Engineer: What surface of the target does the binder cover?

Analyst: A patch of loops and neighbouring strands, mixing charged, aromatic and nonpolar side chains, on an oxidoreductase molybdopterin-binding domain-containing protein from an Acetobacteraceae bacterium. Every structure and binding effect here is predicted, and none is measured.

Engineer: The target sequence is MRRFAAPALLAAGLLLGAGPAPAPDTALVIEDGPQHELRVTAADLGRLPQTEESVSFESMHGRTTATYSGVKLWTLLEQAGGLATMPRDRVGKVLMATGRDGYTAALALAELDPEFEGKKVLIANTADGRPMADGGLRLVVPGDQRGGRSVHDLVRIVVR

Our starting design, a helical minibinder of 65 residues, is SLVSDDDWDRLDQAGFRGDLEAMAEIASGLSEEAAEEVLRKAAKVMPPGEFREFKRALREARRRR

Here is the predicted structure of the unmutated complex.
Amino acid sequence: MRRFAAPALLAAGLLLGAGPAPAPDTALVIEDGPQHELRVTAADLGRLPQTEESVSFESMHGRTTATYSGVKLWTLLEQAGGLATMPRDRVGKVLMATGRDGYTAALALAELDPEFEGKKVLIANTADGRPMADGGLRLVVPGDQRGGRSVHDLVRIVVR
Amino acid sequence: SLVSDDDWDRLDQAGFRGDLEAMAEIASGLSEEAAEEVLRKAAKVMPPGEFREFKRALREARRRR
């Protein structure tokens, strides 16, 4: 009776069942060049340090204020591993943040960079103590007057 | 308000970028009462030409439902 025979059968079953790999339930993809891709699940986000930000912006129905909770985007960029060591090599970089419907906003990397502006831009899953509708992620950009960069249902960030 | 904060944010974002078809699609998923609130607020802030196009797109989106 051998306990290790089962792992080989499980591996064979996985190969038979895979379309695009039995990937984790990916919530966000960060791409920082071809060698630095980070795929993040909701569970991964829940294990990271949480940050809270209260933001206010103008909208068509008045001034909107909410307190968001989530992970700093800078933390995820560090984990992706593509951040250049020298500030001079980071200052010209741009982030393209894309929602599920294809809506895309741009940020300068220096807006988040602790050696420059150091904004606590969040990947938020909670607003005012409640989970986001449908469990989606929100890009939270503190200090903006309008909410147009606060991407809804965020799924992808590309560093360029 | 019968419109959730999430739906308001999505509507505001679509209107901001001028995507009146997306804005209409979002509004078409609301109850009639909630969509009336959206129409009242949008009428006050949208340029008249864009508001007319939004209303047209909303009628069309509702027919497809």

What happens with isoleucine in place of the binder's Phe16, glycine in place of Ala24 and serine in place of Gly49?

Analyst: Phe16, in the first helix, rests against target Arg146 and Gly148, while the other two make no lasting contact. The combination is predicted to be deleterious, and the binder has no reliable placement. Losing the ring or loosening the second helix with glycine could each contribute.

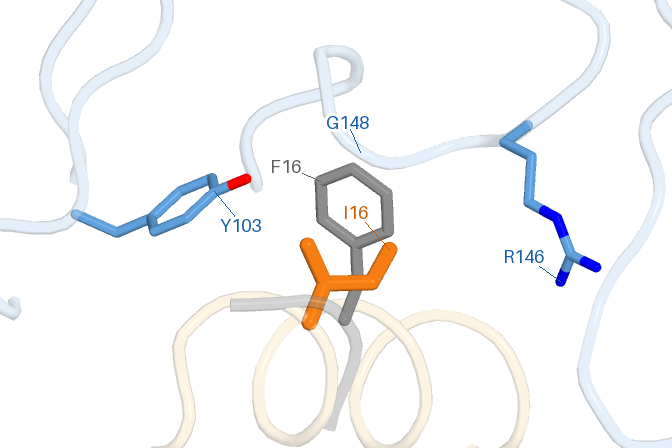
Isoleucine in place of Phe16 near Tyr103, Arg146 and Gly148, with the old side chain gray, the new one orange and target residues blue. Dashes in these pictures mark polar contacts in a single prediction; some don't hold up in repeat predictions, and the text doesn't count them.

Engineer: Back on the starting design, how about serine in place of Asp6, glutamine in place of Arg10 and tyrosine in place of Arg17?

Analyst: Asp6 touches target Ala133. Arg10 lies against target His152 and forms salt bridges with Asp134 and Asp153, while Arg17 pairs with target Asp101 and leans on Tyr103. The modelled interaction gets weaker, and its geometry is uncertain. Removing charged partners may be responsible, though no substitution can be singled out.

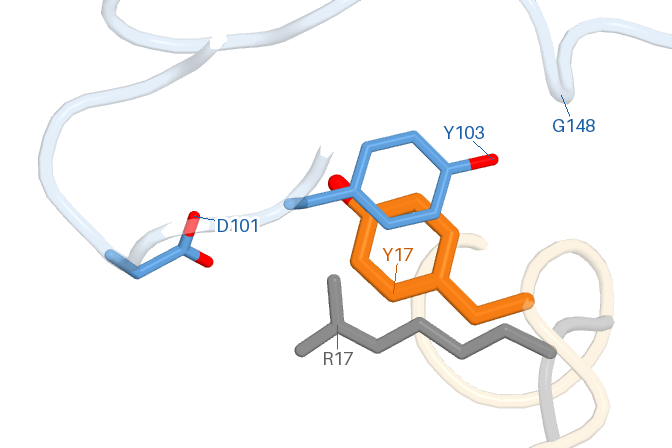
Tyrosine in place of Arg17, with target Asp101, Tyr103 and Gly148.

Engineer: And aspartate in place of Gln13, glutamate in place of Gly15 and alanine in place of Glu53?

Analyst: Only Gln13 engages the target, touching Tyr103 and hydrogen bonding to the Ser150 backbone. This set is predicted to be beneficial and becomes the working design. The binder repositions: Asp13 meets target His152, and Glu15 lies along target Met60 and forms a salt bridge with Arg146. Ala53 makes no lasting contact. Binder Asp12 gains a hydrogen bond to target His61, while Arg10 loses its salt bridges. The new acids plausibly suit this arginine- and histidine-rich patch, but the credit belongs to the set.

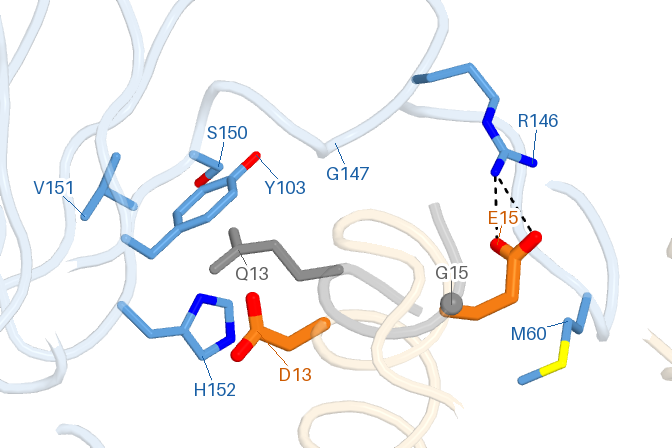
Aspartate in place of Gln13 and glutamate in place of Gly15, with target Met60, Tyr103, Arg146 and His152.

Engineer: What about phenylalanine in place of Lys41, in the third helix?

Analyst: Lys41 sits against target His61. The swap is predicted to be neutral and is not kept. The ring touches the same histidine, apparently trading one bulky contact for another.

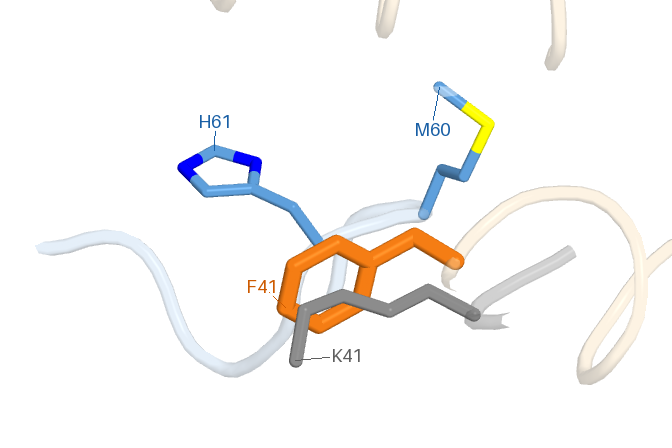
Phenylalanine in place of Lys41, beside target Met60 and His61.

Engineer: Suppose we put tyrosine in place of Asp9 and valine in place of Leu11?

Analyst: Asp9 has a salt bridge to target Arg138 and a hydrogen bond to His152, whereas Leu11 only grazes target Met60. The modelled interaction gets much weaker, with no dependable binding arrangement. A bulky, uncharged ring probably cannot stand in for that acid, although valine is also less suited to a helix.

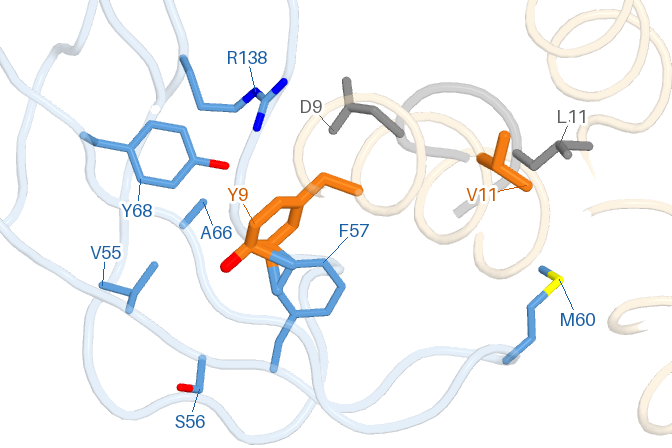
Tyrosine in place of Asp9 and valine in place of Leu11, with target residues including Phe57, Met60 and Arg138.

Engineer: How does glycine in place of Lys41 fare?

Analyst: That removes the side chain lying against target His61. It is predicted to be strongly beneficial, and Gly41 enters the working design. Glycine just brushes target Met60, and binder Phe16 loses contact with target Gly148. Since phenylalanine offers no gain over lysine, I infer that shedding bulk lets this loop of the target settle more comfortably.

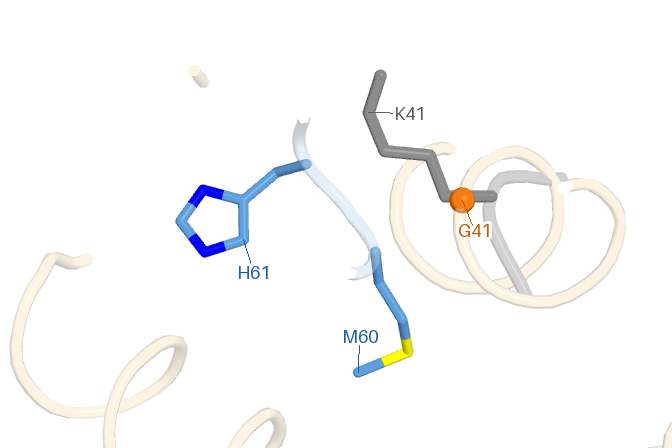
Glycine in place of Lys41, beside target Met60 and His61.

Engineer: And asparagine in place of Asp6?

Analyst: Asp6 touches target Ala133. The modelled interaction is about unchanged, so aspartate stays. Asparagine makes only faint contact with that alanine, suggesting that neither close packing nor charge is crucial here.

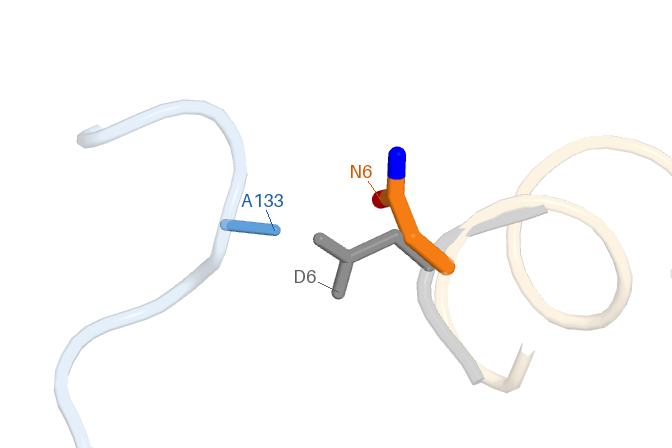
Asparagine in place of Asp6, near target Ala133.

Engineer: What of glutamate in place of Leu2 with isoleucine in place of Val3?

Analyst: Both positions are in the binder's opening loop, without persistent target contacts. The pair is predicted to be beneficial and joins the working design. Neither new residue engages the target, so the contacts do not explain the gain.

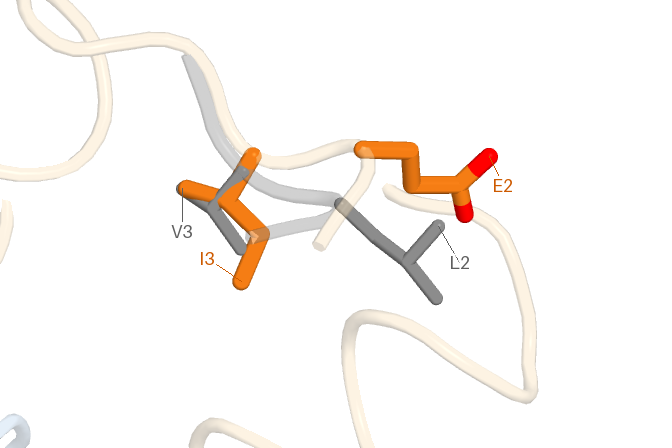
Glutamate in place of Leu2 and isoleucine in place of Val3, with no target residue close enough to draw.

Engineer: What does lysine in place of Trp8 do?

Analyst: Trp8 lies across target Met60 and His61. With lysine, the modelled interaction gets far weaker. It touches only His61, and the binder moves: Asp9 loses its bond to target His152, and Phe16 leaves target Phe57 and Ser59. Binder Asp5 gains a salt bridge to target Arg130, and Leu11 meets Met60 and His61, but these do not compensate. The broad tryptophan ring probably helps seat the whole helix.

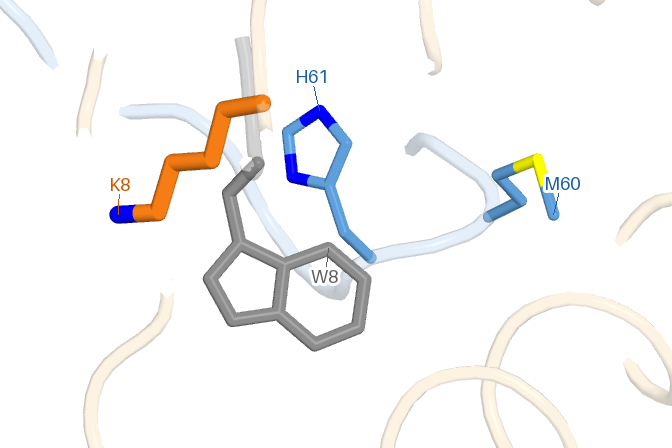
Lysine in place of Trp8, with target Met60 and His61.

Engineer: How about glutamine in place of Asp13, as in the starting design?

Analyst: Asp13 now both touches and hydrogen bonds to target His152. Reverting it is predicted to be highly deleterious. Glutamine keeps the touch but loses the bond. Binder Asp12 also loses its bond to target His61, and Phe16 trades target Phe57 and Ser59 for Gly148. This isolates position 13, where a short acid seems to hold the helix in register.

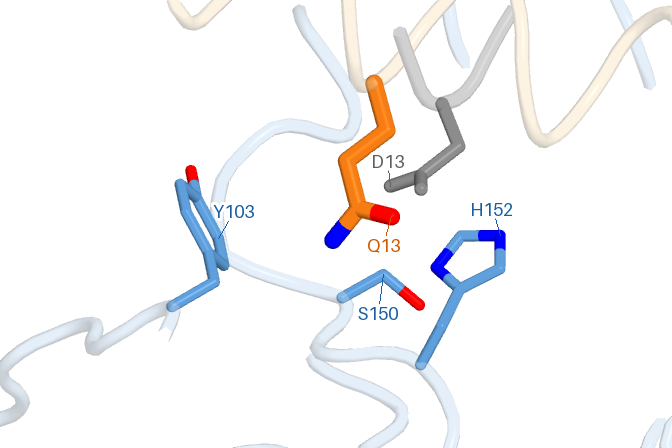
Glutamine in place of Asp13, with target Tyr103, Ser150 and His152.

Engineer: And leucine in place of Glu15?

Analyst: Glu15 runs along target Met60 and pairs with Arg146. The modelled interaction gets much weaker. Leucine keeps the methionine contact but cannot form the salt bridge. Binder Asp12 turns from target His61 to Ser59 and Arg146, Trp8 bonds to His61, and Phe16 leaves target Phe57 and Ser59. Nonpolar contact alone appears insufficient at position 15.

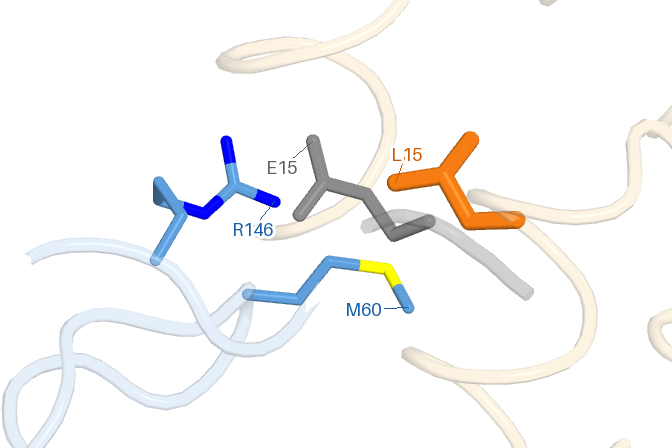
Leucine in place of Glu15, with target Met60 and Arg146.

Engineer: What if we combine glutamine in place of Asp13, isoleucine in place of Phe16 and alanine in place of Gly41?

Analyst: On the target, Asp13 bonds to His152, Phe16 nestles among Phe57, Ser59, Arg146 and Gly147, and Gly41 skims Met60. Together the substitutions are predicted to be strongly deleterious. Gln13 reaches Tyr103 and the backbone of Gly147 and Ser150, Ile16 retains only Arg146, and Ala41 meets Met60. Gln13 is already costly alone, so the effects of the other two remain unclear.

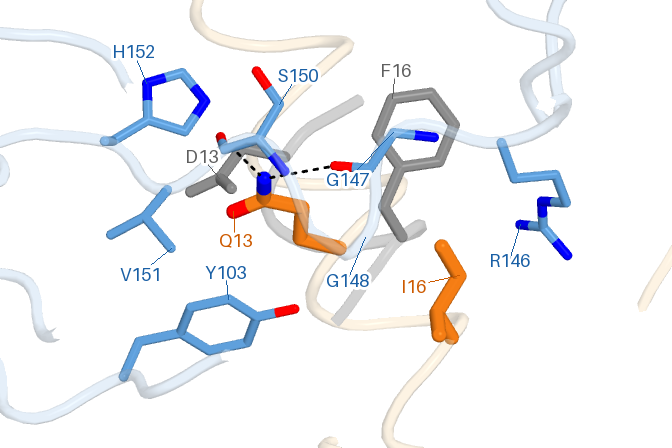
Isoleucine in place of Phe16 and glutamine in place of Asp13, with target residues including Tyr103, Arg146, Ser150 and His152.

Engineer: What about leucine in place of Met23, in the second helix?

Analyst: Met23 contacts target Met60. The modelled interaction gets stronger, and the working design takes Leu23. The contact partner stays the same, so the reason is uncertain. A less flexible nonpolar side chain may fit the methionine more snugly.

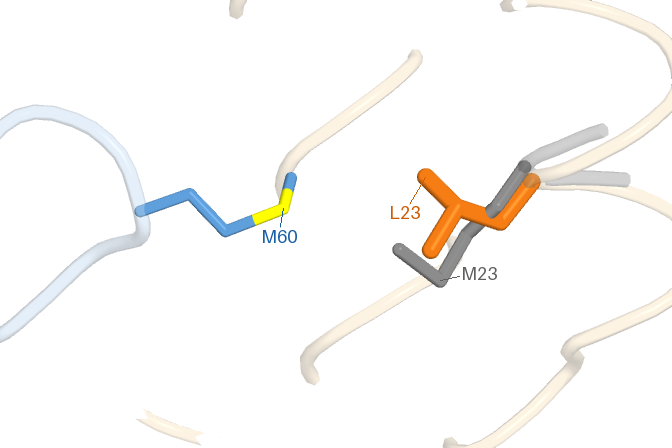
Leucine in place of Met23, beside target Met60.

Engineer: And glutamate in place of Asp12?

Analyst: Asp12 hydrogen bonds to target His61. Lengthening it is predicted to be highly deleterious. Glutamate bonds to target Ser59 and the His61 backbone, while binder Asp6 parts from target Ala133 and binder Val45 from target Met60. The charge is unchanged, so the extra reach likely disturbs the fit.

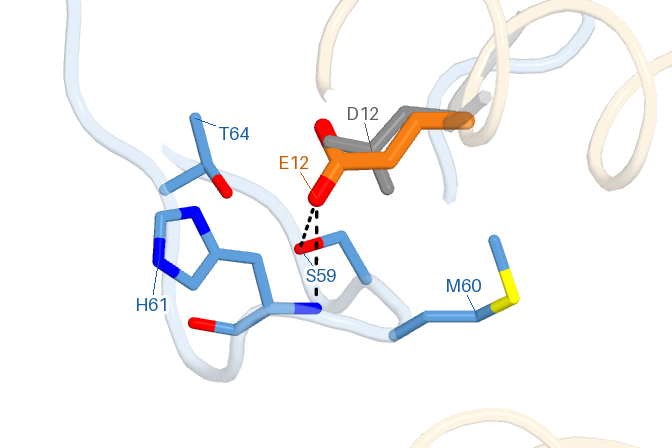
Glutamate in place of Asp12, with target Ser59, Met60, His61 and Thr64.

Engineer: How about methionine in place of Trp8, glutamate in place of Asp9 and proline in place of Asp12?

Analyst: Trp8 covers target Met60 and His61, Asp9 engages target Arg138 and His152, and Asp12 bonds to His61. The modelled interaction gets far weaker, and no trustworthy complex emerges. Proline tends to disrupt helices, but the other substitutions also alter central contacts, so the cause may be shared.

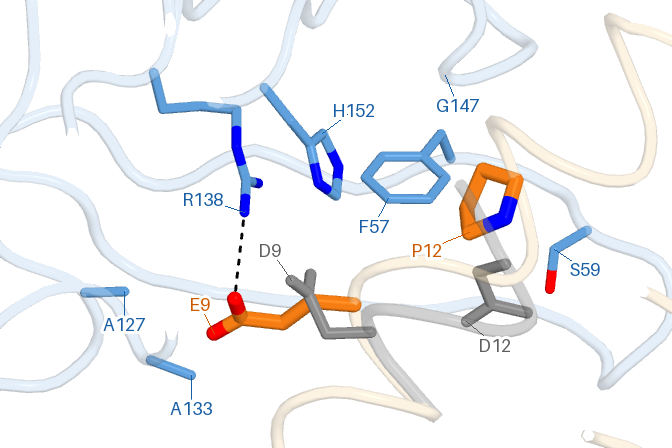
Glutamate in place of Asp9 and proline in place of Asp12, with target residues including Ser59, Arg138 and His152.

Engineer: What happens with serine in place of Asp9 and glutamine in place of Glu15?

Analyst: These acids pair with target Arg138 and Arg146, respectively. Replacing both is predicted to be strongly deleterious. Ser9 hardly reaches Arg138, and Gln15 keeps only target Met60. Binder Asp13 picks up Arg138, while Phe16 loses Arg146. Polar but uncharged groups seem poor stand-ins, though their separate costs are unknown.

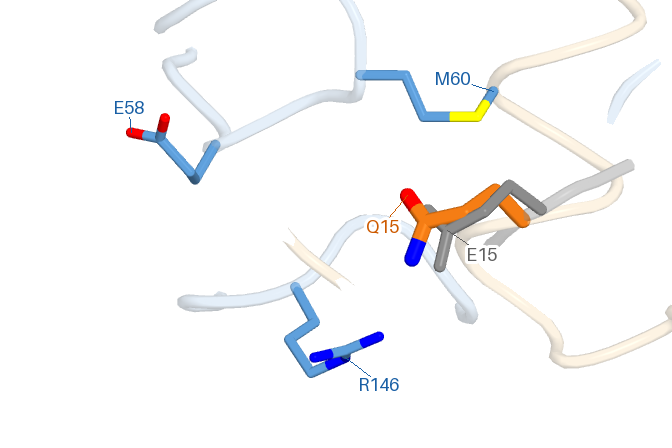
Glutamine in place of Glu15, with target Glu58, Met60 and Arg146.

Engineer: And isoleucine in place of Glu15?

Analyst: Glu15 again starts out against target Met60 and paired with Arg146. The modelled interaction gets much weaker, leaving the binder's position unresolved. As with leucine and glutamine, the missing negative charge is the likely problem.

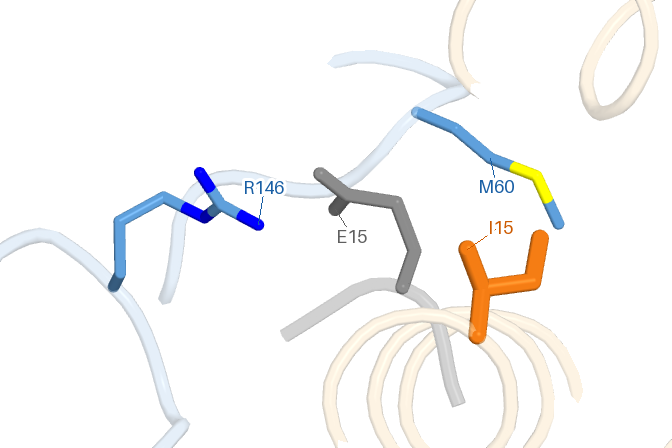
Isoleucine in place of Glu15, with target Met60 and Arg146.

Engineer: What about threonine in place of Asp12?

Analyst: Asp12 supplies a hydrogen bond to target His61. This substitution is predicted to be highly deleterious. Threonine rests on target Ser59 instead. Binder Leu11 and Glu15 gain contacts along that loop, but Asp9 loses target Arg138 and His152, and Asp6 loses Ala133. Taken with glutamate, this suggests that both aspartate's length and its acidic group matter.

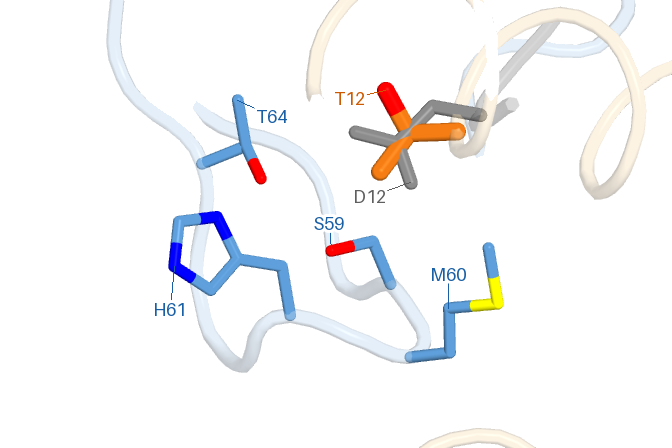
Threonine in place of Asp12, with target Ser59, Met60, His61 and Thr64.

Engineer: Which design comes out best overall?

Analyst: The one carrying Glu2, Ile3, Asp13, Glu15, Leu23, Gly41 and Ala53. Its modelled interaction is much stronger than the starting design's, and its interface is predicted with confidence.

Its sequence is SEISDDDWDRLDDAEFRGDLEALAEIASGLSEEAAEEVLRGAAKVMPPGEFRAFKRALREARRRR

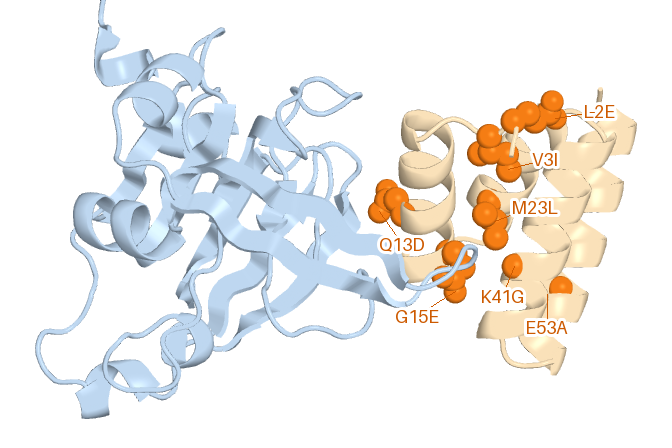
The whole final complex, with the target pale blue, the binder pale orange and side chains that differ from the start as orange spheres.

Engineer: So what does this target want from a binder?

Analyst: The predictions favor a first helix with precisely placed acids: Asp9 for target Arg138 and His152, Asp12 for His61, Asp13 against His152, and Glu15 for Arg146. They also favor a broad aromatic at binder position 8, over target Met60 and His61. Binder Leu23 and Val45 add nonpolar contact with that methionine, and glycine at position 41 appears to leave it room.

Binder Phe16 sits by target Phe57 and Arg146, and Arg17 pairs with target Asp101, though neither is changed in isolation. Binder Asp6 pairs with target Arg130 in the final model, but tolerates asparagine in an earlier design. The predictions argue against neutralizing the central acids, lengthening Asp12, putting lysine at position 8 or keeping a bulky side chain at position 41.